# A nanobody against SoxAX subunit A

An aspartate at the edge of a hydrophobic patch marks this site on subunit A of the bacterial SoxAX cytochrome complex. In the starting model, the nanobody's CDR3 loop lay against that aspartate, while CDR2 covered a neighboring helix. All structures and binding outcomes here were predicted, and none was measured experimentally.

Target sequence: MRQRSLYLFAAVAISATASVMAQSTTDEIAKYRQLLADGNPAELWEMRGEELWRTKAGPKNVSLEQCDLGKGAGVVKGAYAELPRYFKDVNKVMDLEQRLIYCRMNLQGLTREQAVKMPFGSAGKPSDIEPMVAYITSESRGMKMSVSTAHPEEKRAYEIGKKIFFYRAGSHDFACATCHAVDNQRIRLQDLPNLLNKSNAQAAYGTWPAYRVSQGEVRTMQHRLNDCFRQQRFPEPLYGSDVITAVTMFLAKSADGGVYNGPALKR

Starting nanobody: QLQLVESGGGLVQAGGSLRLSCTASGSSNTMGWFRQGPGKEREFVASILLFFDFSYYVDSVKGRFTISRDNAKNTLYLQMNSLKSEDTAVYYCAADSGVLLQYVEHWGKGTRVTVSS

Residues are numbered sequentially along each chain, not by an antibody scheme. Each variant was made from the running best, initially the starting design.

## The patch around target I160 and D242

The first edit, F54R, replaced a CDR2 phenylalanine that rested on the target's I160 and K163. My reading of the prediction was that it greatly weakened binding. No reliable pose emerged, so I could only infer that arginine covered the isoleucine poorly and brought a positive charge too near the lysine.

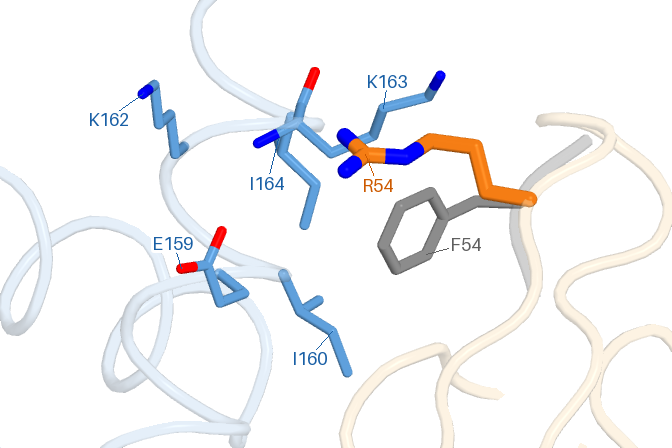
F54R overlaid on the earlier pose near target I160, K163 and I164, with the old side chain gray, the new one orange and target residues blue. The close-ups each come from a single predicted structure, whose polar contacts are dashed; some don't hold up in repeat predictions, and the text doesn't count them.

L100W changed a CDR3 leucine that sat among target A157, I160, D242 and A246 and made backbone hydrogen bonds to R156 and D242. Introducing it sharply lowered the predicted affinity. The binder could not be placed with confidence, probably because the indole was too large for the leucine's niche.

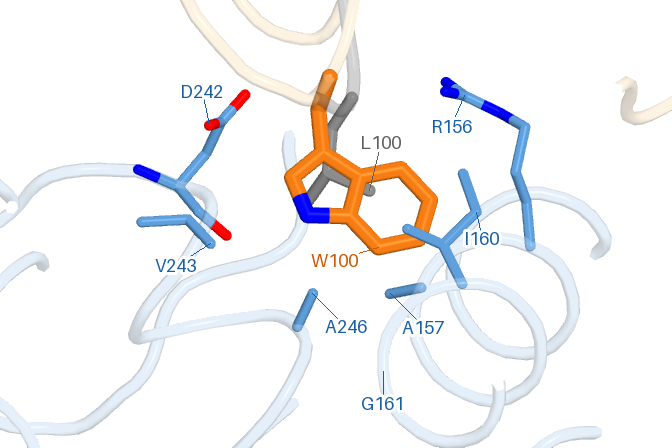
L100W overlaid on the earlier pose, among target R156, A157, I160, D242 and A246.

D96G+L100G removed that same leucine side chain along with a binder aspartate close to the like-charged target D242. With these edits, the modelled complex became much weaker and had no dependable geometry. Lost leucine packing may have outweighed any relief of repulsion, or two glycines may have loosened the loop.

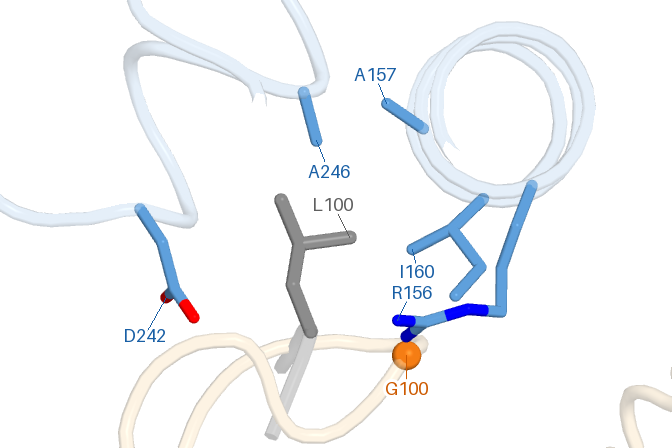
L100G overlaid on the earlier pose, facing target A157, I160, D242 and A246.

V99D replaced a valine that touched target I160, D242 and V243 and formed a backbone hydrogen bond to D242. This variant seemed, in the prediction, to bind far less strongly than the running best. Its contacts were unresolved, but burying a carboxylate against hydrophobic side chains, next to another carboxylate, was probably costly.

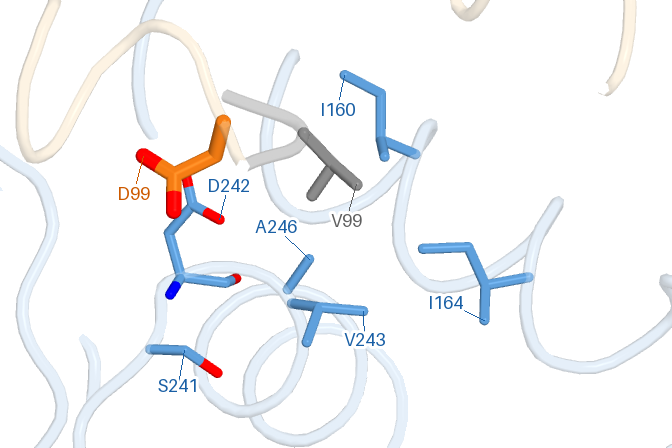
V99D overlaid on the earlier pose, beside target I160, D242 and V243.

G98Y put a large ring where the binder's glycine had only grazed target D242. I took the model to indicate much weaker binding. There was no trustworthy pose, and so slight an original contact did not explain the loss. Perhaps the loop needed glycine's small size or backbone freedom.

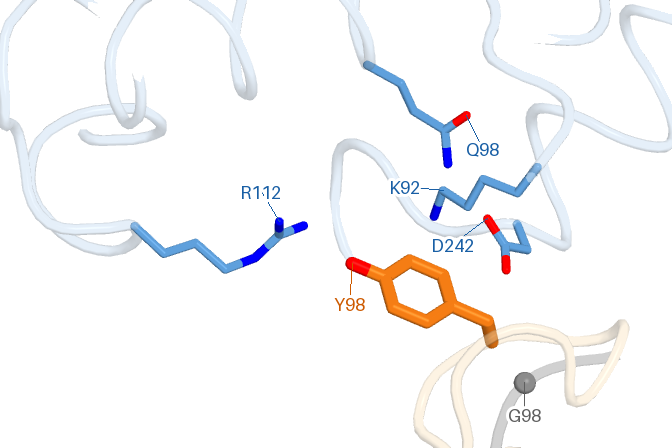
G98Y with target K92, Q98, R112 and D242.

## CDR2 along the target helix

F54D+L100H changed two binder residues that shared target I160, with the phenylalanine also reaching K163 and the leucine lying against D242. Introducing the pair cut the computed affinity severely and left the pose uncertain. Both replacements were more polar, so either could have spoiled the hydrophobic cover over I160.

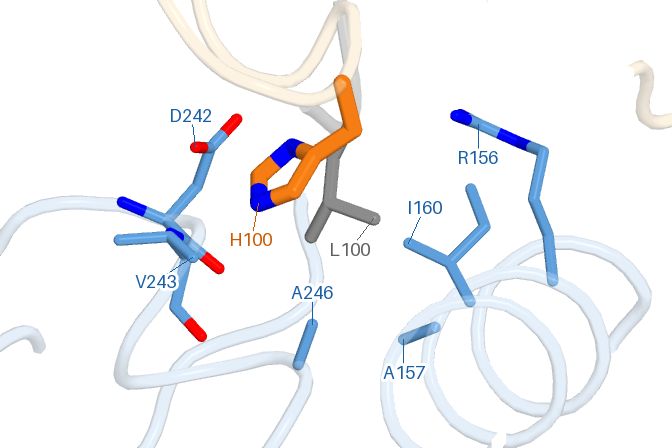
L100H overlaid on the earlier pose, near target R156, I160 and D242.

F52T+G98K replaced the ring lying on target I164 and Y167, together with the glycine near D242. Owing to these edits, the predicted complex weakened greatly. No convincing arrangement was found. Threonine may have offered too little nonpolar surface, while lysine may have disturbed CDR3, as I had suspected of tyrosine at that position.

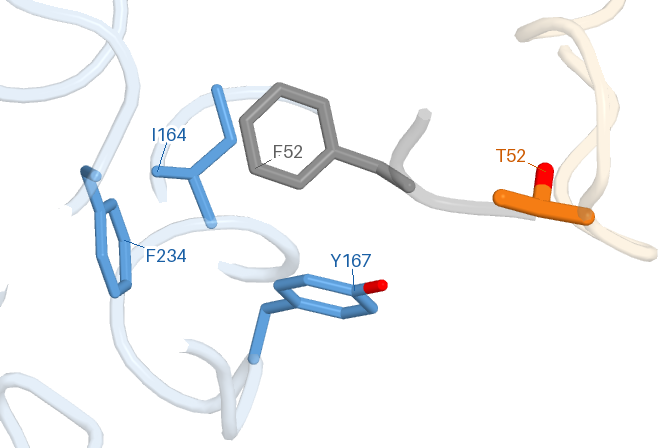
F52T overlaid on the earlier pose, beside target I164, Y167 and F234.

L49I exchanged a leucine touching target I160 for its isomer. The variant was predicted to bind far more strongly than the running best, and it took over that role, so all later variants carried L49I. The isoleucine still touched just I160, which left the gain unexplained by contacts alone. Branching nearer the backbone may have improved the fit or steadied the start of CDR2.

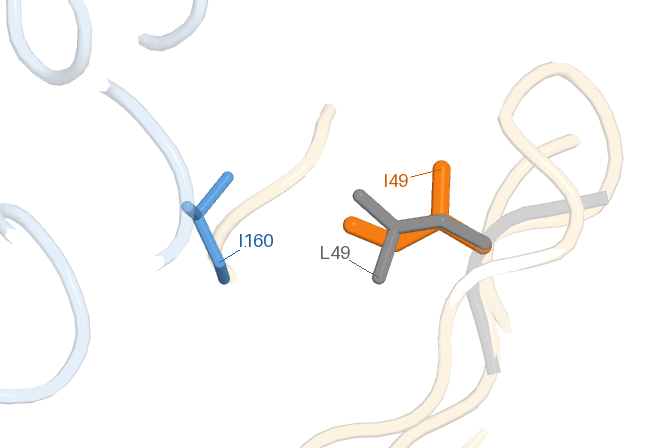
L49I against target I160.

Y56D+L100Y altered a tyrosine that leaned on target R156 and E159, plus the leucine between I160 and D242. My reading was that predicted binding fell steeply. Without a credible pose I could not divide the blame: aspartate may have been repelled by target E159, and the new tyrosine may have crowded the leucine's niche.

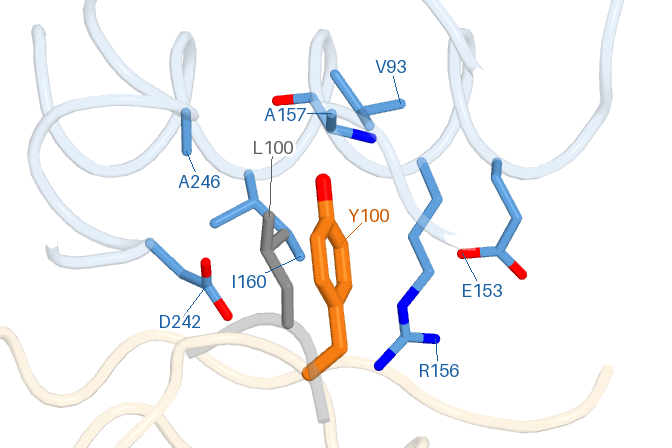
L100Y among target R156, A157, I160 and D242.

## CDR3 beside target D242

G98Y was tried again, now alongside L49I, replacing the glycine that skimmed target D242. Introducing it lowered the expected affinity drastically, and the pose was again unreliable. The same result in two backgrounds suggested a local constraint within CDR3.

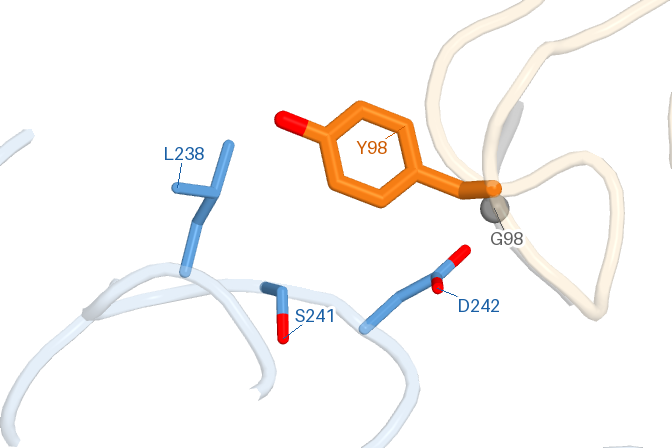
G98Y overlaid on the earlier pose, near target L238, S241 and D242.

F51I+L100F changed a phenylalanine that contacted target Y167 and P235, with a backbone hydrogen bond to Y167, as well as the leucine nestled against A157 and I160. With both edits, the computed complex was much weaker and its geometry doubtful. Another ring at binder position 100 pointed to crowding, although reduced packing on Y167 could also have contributed.

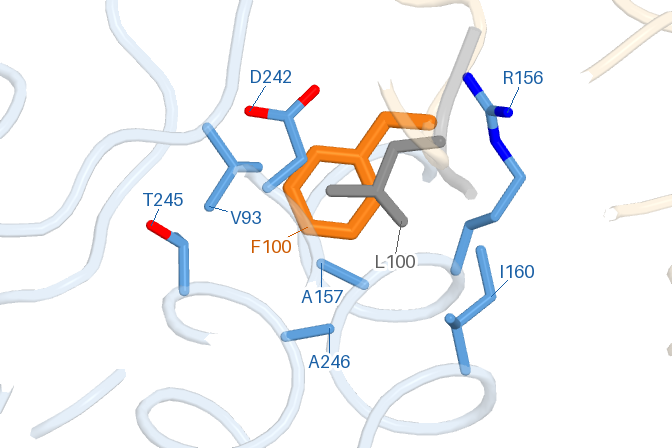
L100F with target A157, I160, D242, T245 and A246.

L100I+L101T edited adjacent leucines, the first lodged beside target I160 and the second only brushing R156 and D242. In the model, this variant appeared to bind far less strongly than the running best. It yielded no contacts I could trust. The niche may have required leucine's exact shape, or binder L101 may have supported the loop despite its marginal contact with the target.

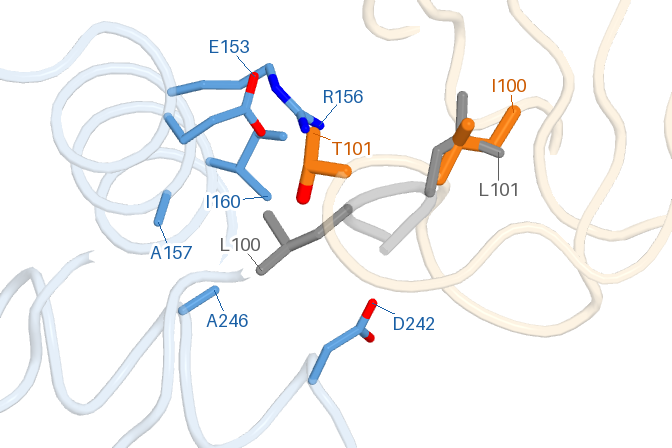
L100I+L101T overlaid on the earlier pose, near target R156, I160 and D242.

## From the hydrophobic patch to the strand at target K92

L100G+Q102Y removed the leucine facing target I160 and replaced a glutamine that lay against target K92 and V93, making backbone hydrogen bonds with both. I judged from the prediction that binding was greatly weakened. The binder had no well-defined placement. I suspected the emptied niche, though this variant could not separate the two edits.

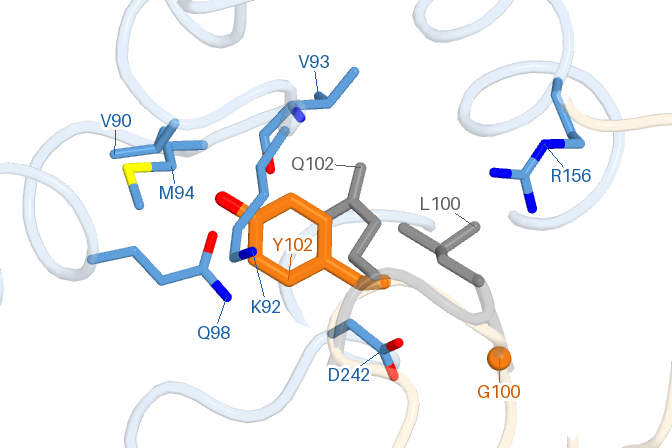
L100G+Q102Y overlaid on the earlier pose, with target K92, V93, R156 and D242.

V99K+L100K put lysines in place of the two CDR3 residues that gripped target I160 and D242. Introducing them reduced the modelled affinity enormously, with no secure pose remaining. Any attraction to D242 was probably too small to pay for lost packing and two partly buried charges.

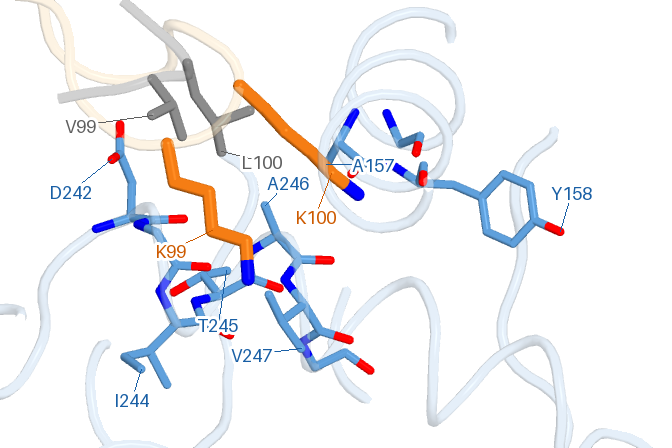
V99K+L100K overlaid on the earlier pose, beside target A157, D242, V243 and A246.

F52I+Q102Y changed the phenylalanine on target I164 and Y167 and the glutamine on target K92 and V93. Owing to this pair, the predicted complex strengthened, and the variant became the running best. Binder I52 kept both partners and added target K163, while Y102 preserved the strand contacts and hydrogen bonds and also reached D242. Nearby, binder L100 gained packing against target R156 and T245, and binder Y103 shifted from K92 to D242. Broader packing plausibly helped, but neither edit could be credited alone. The tolerance of Q102Y here did make L100G the likelier culprit in their earlier pairing.

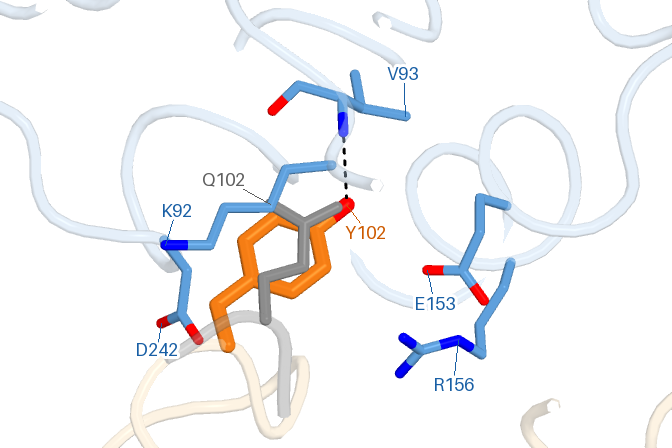
Q102Y with target K92, V93, R156 and D242.

## The interface as a whole

The overall best design carried L49I+F52I+Q102Y. It had a confidently modelled interface and was predicted to bind far better than the start.

Final nanobody: QLQLVESGGGLVQAGGSLRLSCTASGSSNTMGWFRQGPGKEREFVASIILFIDFSYYVDSVKGRFTISRDNAKNTLYLQMNSLKSEDTAVYYCAADSGVLLYYVEHWGKGTRVTVSS

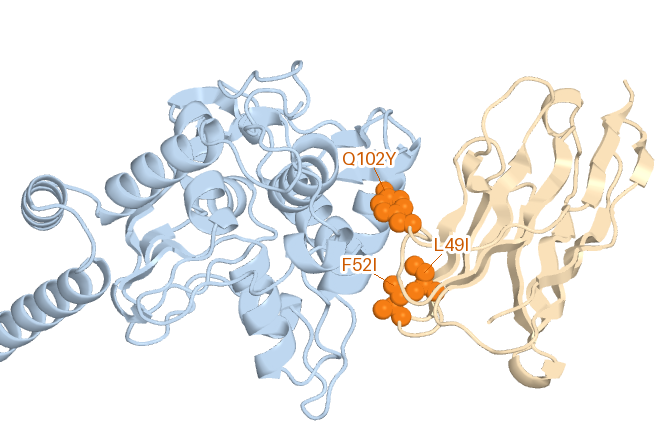
The final complex, with the target pale blue, the binder pale orange and side chains that differ from the start as orange spheres.

The predictions favored a close-fitting hydrophobic cover over target I160, supplied by the binder's I49, F54, V99 and L100. The last two also made backbone hydrogen bonds to target D242. Along the helix, the best design placed isoleucine at binder position 52 against target K163, I164 and Y167, with F51 making a backbone hydrogen bond to Y167. Tyrosine at binder position 102 spanned the target's strand and D242. Binder F44 and Y56 rested on target R156, and binder D59 formed a salt bridge with K155, although none of these three was tested alone.

The predictions disfavored the charges tried at binder positions 54 and 99, and bulky replacements for G98. Every variant that replaced L100 also fared much worse, though only tryptophan was tested by itself. On this evidence, the target favored a binder that kept glycine at 98, a small hydrophobic residue at 99, leucine at 100 and phenylalanine at 54, with isoleucine preferred over leucine at 49.